A phenylalanine just ahead of a glycine-rich tail marks one edge of the site on this target, a MoaD/ThiS family protein from candidate division MSBL1. The site continues across a short stretch of sheet into polar loops, and a 70-residue minibinder lay over it, mainly through its second and third helices. All the structures and binding effects here were computed, and none was measured in a laboratory.

Target sequence: MEKIEFKLSQPLKMKYGREKVNVQIPDGGKLRRGLEELGREIGETFVVKGKIDGPWKNHINLVVNGEPVHRSEINNYVLKDGDTVHILIPFGGG

Starting binder: PSPKAIKLFALLDELEALIKKKGKFDDVKEDARLIKNFGTKMAEAGDDDSETYDGLIANAQSMIQIVKNA

Predicted complex (target, then binder):
Amino acid sequence: MEKIEFKLSQPLKMKYGREKVNVQIPDGGKLRRGLEELGREIGETFVVKGKIDGPWKNHINLVVNGEPVHRSEINNYVLKDGDTVHILIPFGGG
Amino acid sequence: PSPKAIKLFALLDELEALIKKKGKFDDVKEDARLIKNFGTKMAEAGDDDSETYDGLIANAQSMIQIVKNA
Repeated sequence: MEKIEFKLSQPLKMKYGREKVNVQIPDGGKLRRGLEELGREIGETFVVKGKIDGPWKNHINLVVNGEPVHRSEINNYVLKDGDTVHILIPFGGG
Repeated sequence: PSPKAIKLFALLDELEALIKKKGKFDDVKEDARLIKNFGTKMAEAGDDDSETYDGLIANAQSMIQIVKNA
């Protein structure tokens, strides 16, 4: 199992009252799997049928360890133990 | 740079000025740095993906609103 730390941007932090969320994924797990586990942890839906989908899906931006990762790459980007993922979502993402 | 990149960097400059004026938004400052780095790397790669820039712009605008409303 790999431990992944999600850091929520200010709009999302304000909505859920949490700045950081830790999840676990299988070794070799992809960013998509991390987003699925985050959603289960905070009661939100980020991924539907392998794609980013949800009330604020049009404006999601992802940064892994300081490096931008396009939303189209969530099924290709392999996460490693200790990775930090910033989720940048605008306020009012519905 | 694309017109959306120009808009993004202008918004980030506005946000930075607001944070300096109010002086207590460290979490917003960190997010702004990440957005700026994202936009900078897109510009360096010649990536003008409209949807990605729209997200960065919306994030910057949201943070400006958070700082103004505090």

Mutations were always in the binder, and each design was compared with its parent, the best design up to that point.

The D31S/T52L design was predicted to bind far less tightly than the starting binder. D31, on helix 2, had rested against target S9, and T52, on helix 3, against target H70. The mutant found no reliable binding position, so I could not separate the lost charge from the added bulk.

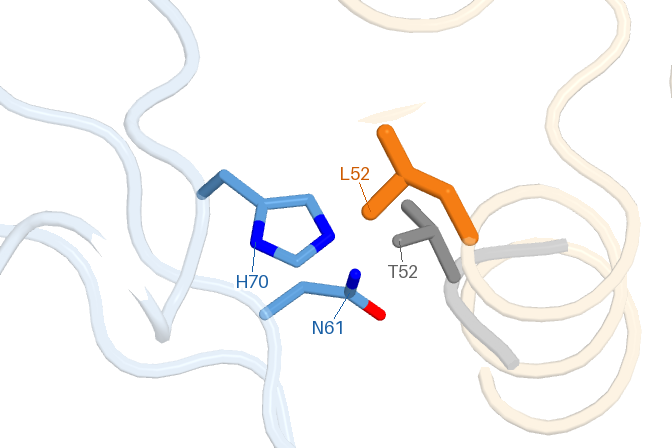
T52L beside target N61 and H70, with the old side chain gray, the new one orange and target residues blue. Dashes in these pictures mark polar contacts in a single prediction; the description keeps to bonds found in a majority of the models.

D27E/L56I looked like a much worse binder in the model. D27, on helix 2, had hydrogen-bonded to target Q10 and formed a salt bridge with K13, while L56, on helix 3, met target N61 through packing and a backbone hydrogen bond. No convincing complex emerged. Either the longer acid or isoleucine's branching near the backbone may have fitted poorly.

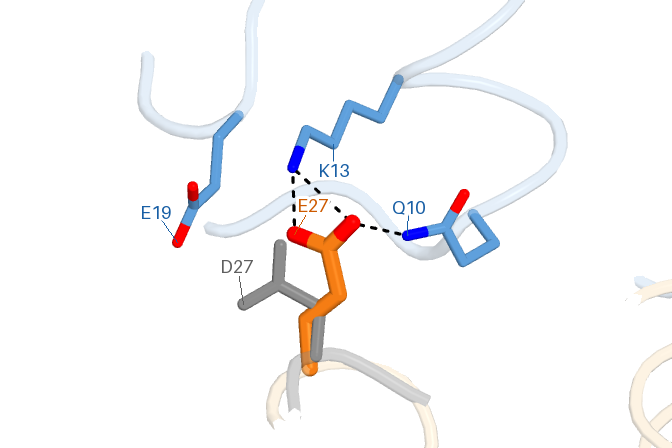
D27E with target Q10, K13 and E19.

Introduced alone, D27N preserved predicted binding. The neutral amide merely leaned on target Q10, giving up the hydrogen bond and the salt bridge to K13, which suggested that both were dispensable. The parent stayed.

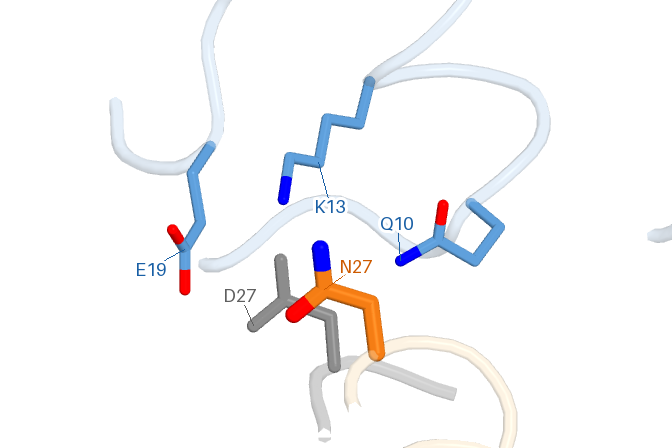
D27N with target Q10, K13 and E19.

With I35L, the binder was expected to bind about equally well. On helix 2, isoleucine had only grazed target L88, whereas leucine settled against it, and binder E51 reached target R71. That extra packing did not earn the mutation a place.

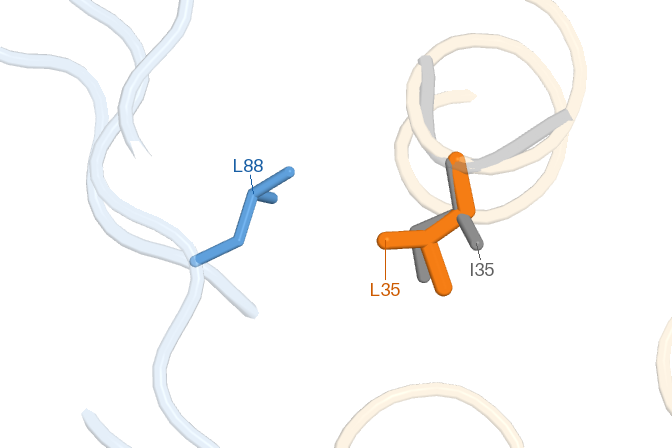
I35L next to target L88.

For computed binding, F38A was beneficial, and it became the parent. The helix 2 phenylalanine had covered target N61, V63 and P68, and alanine kept only P68. Elsewhere, binder K41, D49 and E51 gained packing against target E67, H70 and R71, respectively. I inferred that the ring had been propping the surfaces apart.

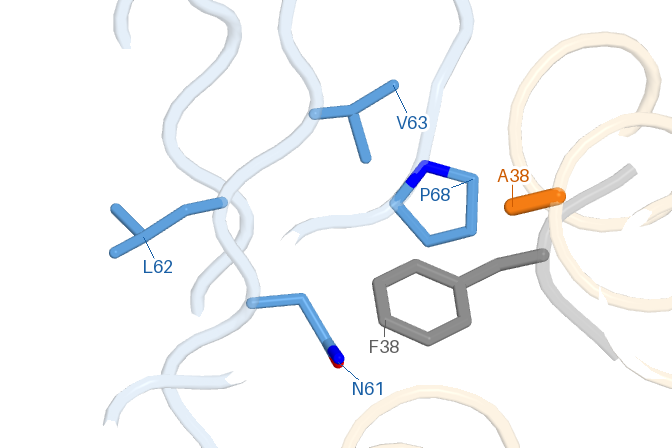
F38A with target N61, L62, V63 and P68.

Following E51V, predicted binding was greatly reduced. The helix 3 glutamate had lain along target R71 and paired with its charge, but valine scarcely reached R71 or N58. Binder D47 also lost its hydrogen bond to target H70, and A58 its contact with target H59. A short, greasy side chain seemed a poor partner for arginine.

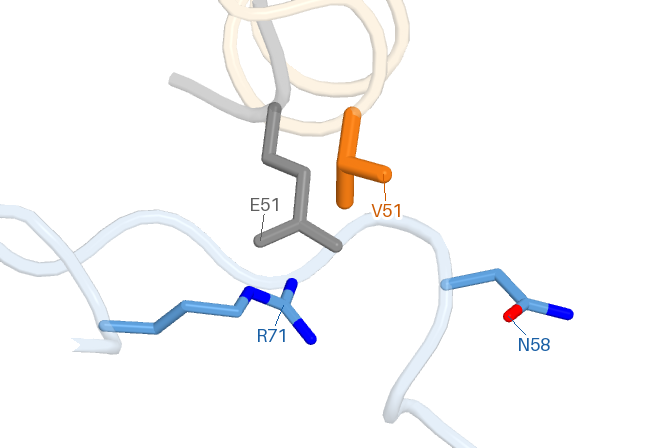
E51V with target N58 and R71.

N59E/I66M was predicted to bind about as tightly as the parent and was not kept. On helix 3, N59 had touched target L88 and P90, and I66 target F91. Glutamate retained only L88, and methionine made no lasting contact. The binder shifted, losing contacts with target H70 and R71 while its D31 found target K7 and H86, perhaps in compensation.

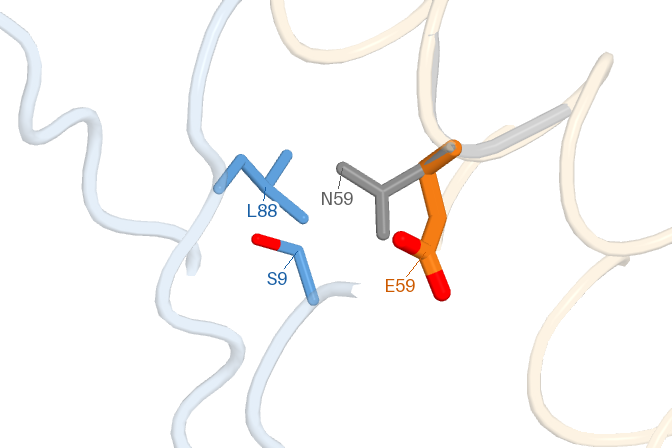
N59E with target S9 and L88, the old binder superimposed on the new pose.

N59D/I66W looked far worse than the parent in the prediction. It yielded no dependable complex. A short acid beside target L88 and P90 could be costly to bury, and tryptophan could crowd target F91, but the pair left the cause unresolved.

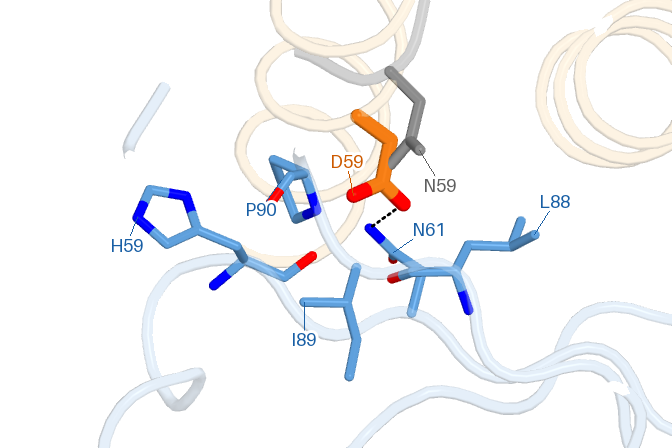
N59D among target H59, N61, L88, I89 and P90.

Engineered into the parent, V28L tightened modelled binding and was carried forward. The helix 2 valine had made no stable contact, whereas the longer leucine reached target F91, as did binder M63. Surrounding that aromatic ring with nonpolar side chains plausibly explained the gain.

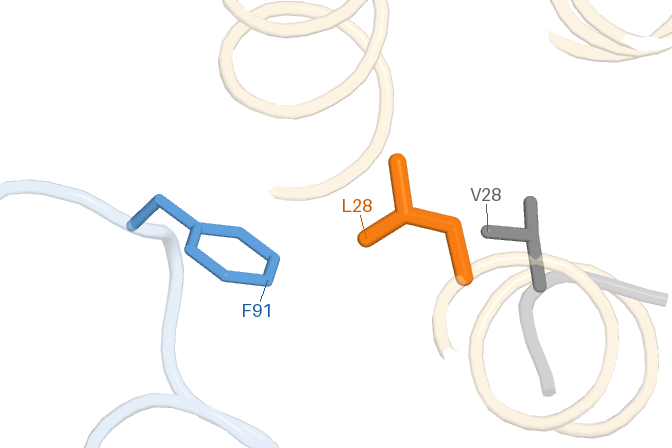
V28L beside target F91.

With D47N, the binder was expected to bind much worse. This aspartate, in the loop between helices 2 and 3, had packed against and hydrogen-bonded to target H70. Asparagine let go, and binder D49 and K41 lost their packing on target H70 and P68, although new contacts formed at target S9 and Q10. Since the shape hardly changed, the carboxylate itself probably mattered.

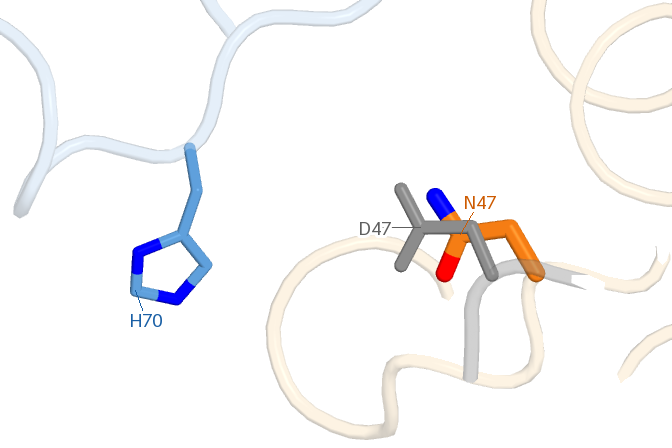
D47N beside target H70.

As far as predicted binding went, D27R was neutral, and it was set aside. Aspartate had simply rested on target Q10. Arginine hydrogen-bonded to Q10 and formed a salt bridge with target E19, but also lay against the positive K13, so attraction and repulsion may have cancelled.

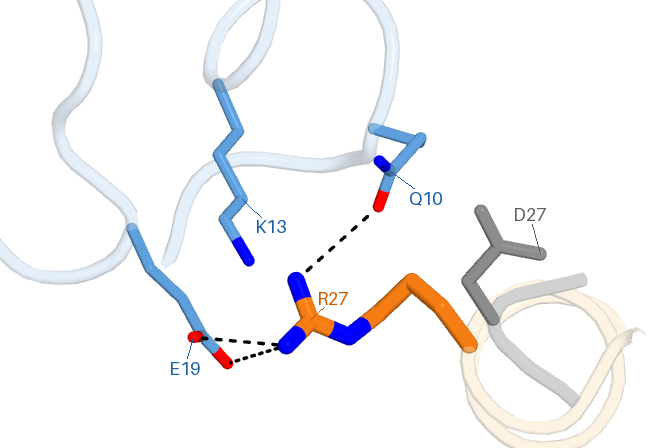
D27R with target Q10, K13 and E19.

Following L34F, computed binding was reduced. Both side chains at this helix 2 position packed against target H86 and L88. Binder D31 gained contacts with target S9 and Q10, while binder K41 left target G66. The contacts gave no clear explanation, though a rigid ring may sit less comfortably on the sheet.

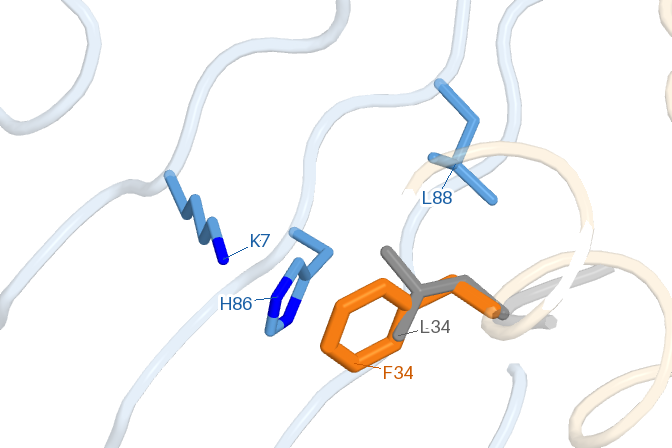
L34F with target K7, H86 and L88.

The D26G/D27K design was predicted to bind about as tightly as the parent, which remained in place. Position 26, on helix 2, had no persistent target contact before or after, and lysine only brushed target Q10, where aspartate had packed. Glycine can loosen a helix, so it might have affected the lysine's placement.

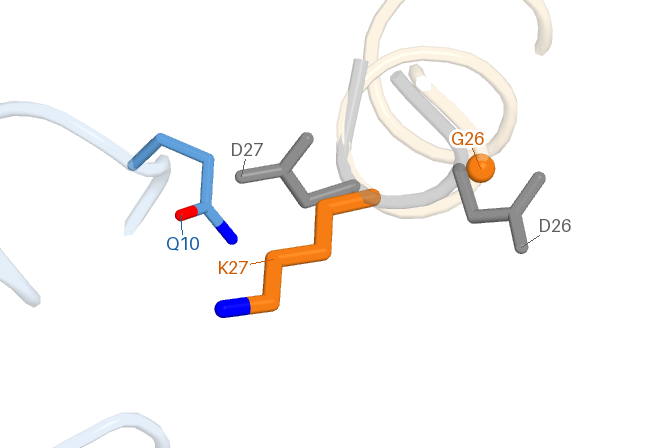
D27K and D26G, shown with target Q10.

M42R looked like a far worse binder in the model. The helix 2 methionine had packed against target P68, and with arginine the binder found no credible placement. A charged group was probably ill suited to covering the nonpolar proline ring.

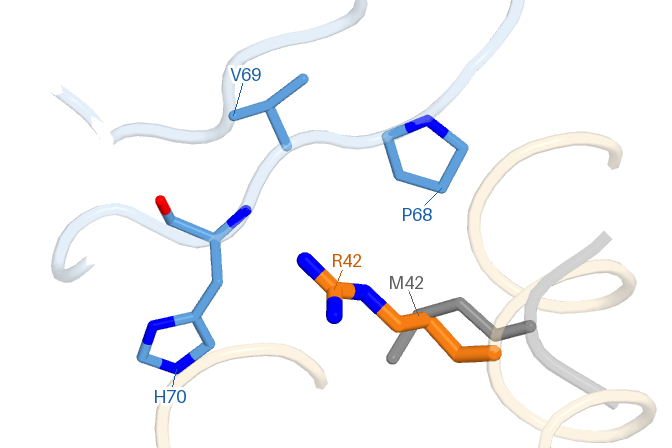
M42R near target P68, V69 and H70.

Together, D27K/K36I tightened predicted binding, giving a new parent. Where aspartate had just touched target Q10, lysine lay along S9, Q10 and E19, hydrogen-bonded to the L8 backbone and formed a salt bridge with E19. Binder L28 gained a backbone hydrogen bond to target Q10, though binder E30 came near the like-charged target E19. Position 36, also on helix 2, made no regular contact with either side chain. The lysine's contacts were suggestive, but D27K had brought no gain alongside D26G, and neither mutation was tested alone.

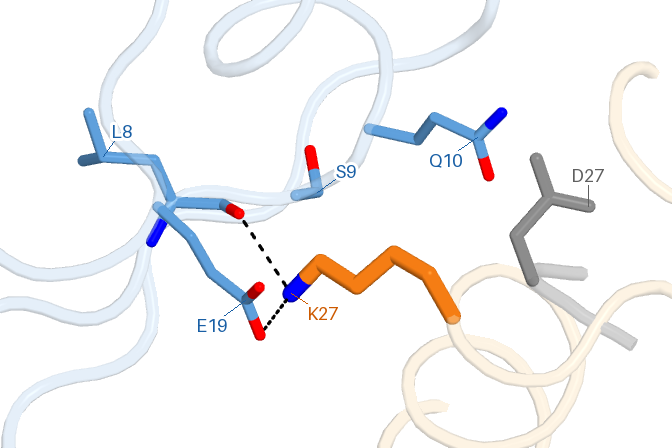
D27K with target L8, S9, Q10 and E19.

With E16D/M63L, the binder was expected to bind worse. Position 16, on helix 1, stayed clear of the target, and leucine, like methionine, touched target F91 from helix 3. However, binder K27 lost its hold on target L8 and S9, and L28 its hydrogen bond to target Q10. Either mutation might have disturbed that corner indirectly.

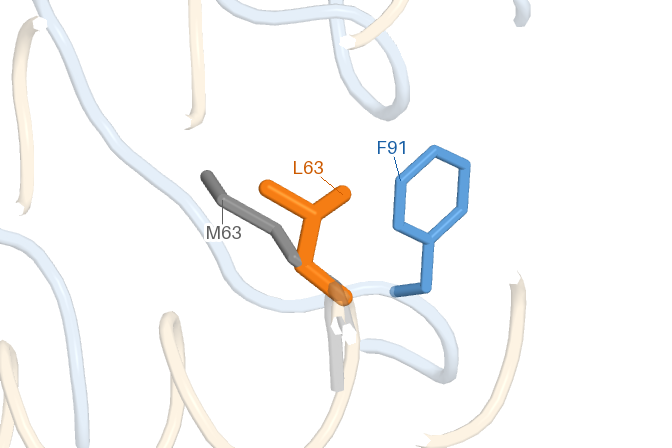
M63L beside target F91.

E51V, made in this newer parent, was strongly detrimental to computed binding. Valine again made only glancing contact with target N58 and R71, where glutamate had packed against R71. Binder L28 slipped from target Q10 and F91, and L34 from target L88. New hydrogen bonds from binder K41 and T52 to target G66 and H70 evidently did not compensate.

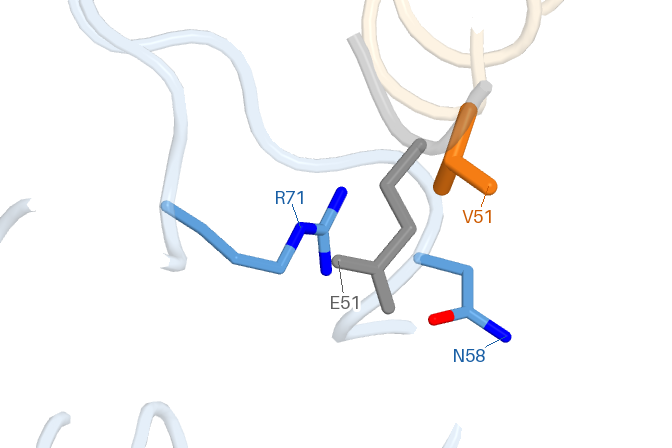
E51V with target N58 and R71.

The best design overall carried D27K/V28L/K36I/F38A. It was predicted to bind far better than the starting binder, with a confidently modelled interface.

Final binder: PSPKAIKLFALLDELEALIKKKGKFDKLKEDARLIINAGTKMAEAGDDDSETYDGLIANAQSMIQIVKNA

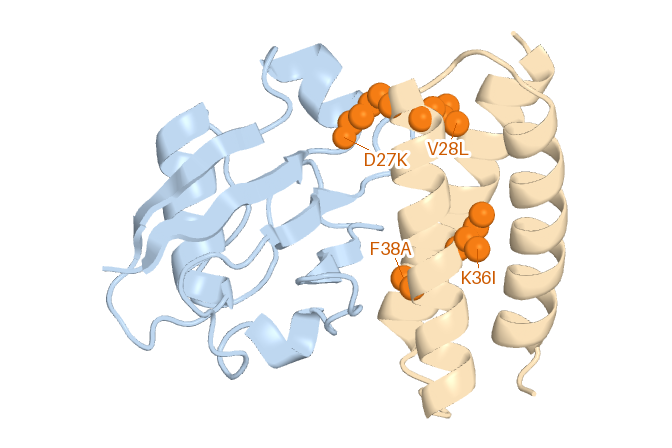
The final complex, with the target pale blue, the binder pale orange and side chains that differ from the start as orange spheres.

For this target, the predictions favored nonpolar cover over the hydrophobic patches: leucine at binder position 28, with M63 and I66, around target F91; leucine at 34 over target H86 and L88; and small alanine at 38 with methionine at 42 against target P68. They also favored acids at binder positions 47 and 51, facing target H70 and R71. Binder L56 and N59 held the middle through hydrogen bonds around target N61 and the nearby backbone, though neither was mutated alone. Position 27 tolerated several polar side chains, and lysine reaching target E19 was favored only in company with K36I. The predictions argued against phenylalanine at 34 or 38, arginine at 42, asparagine at 47 and valine at 51.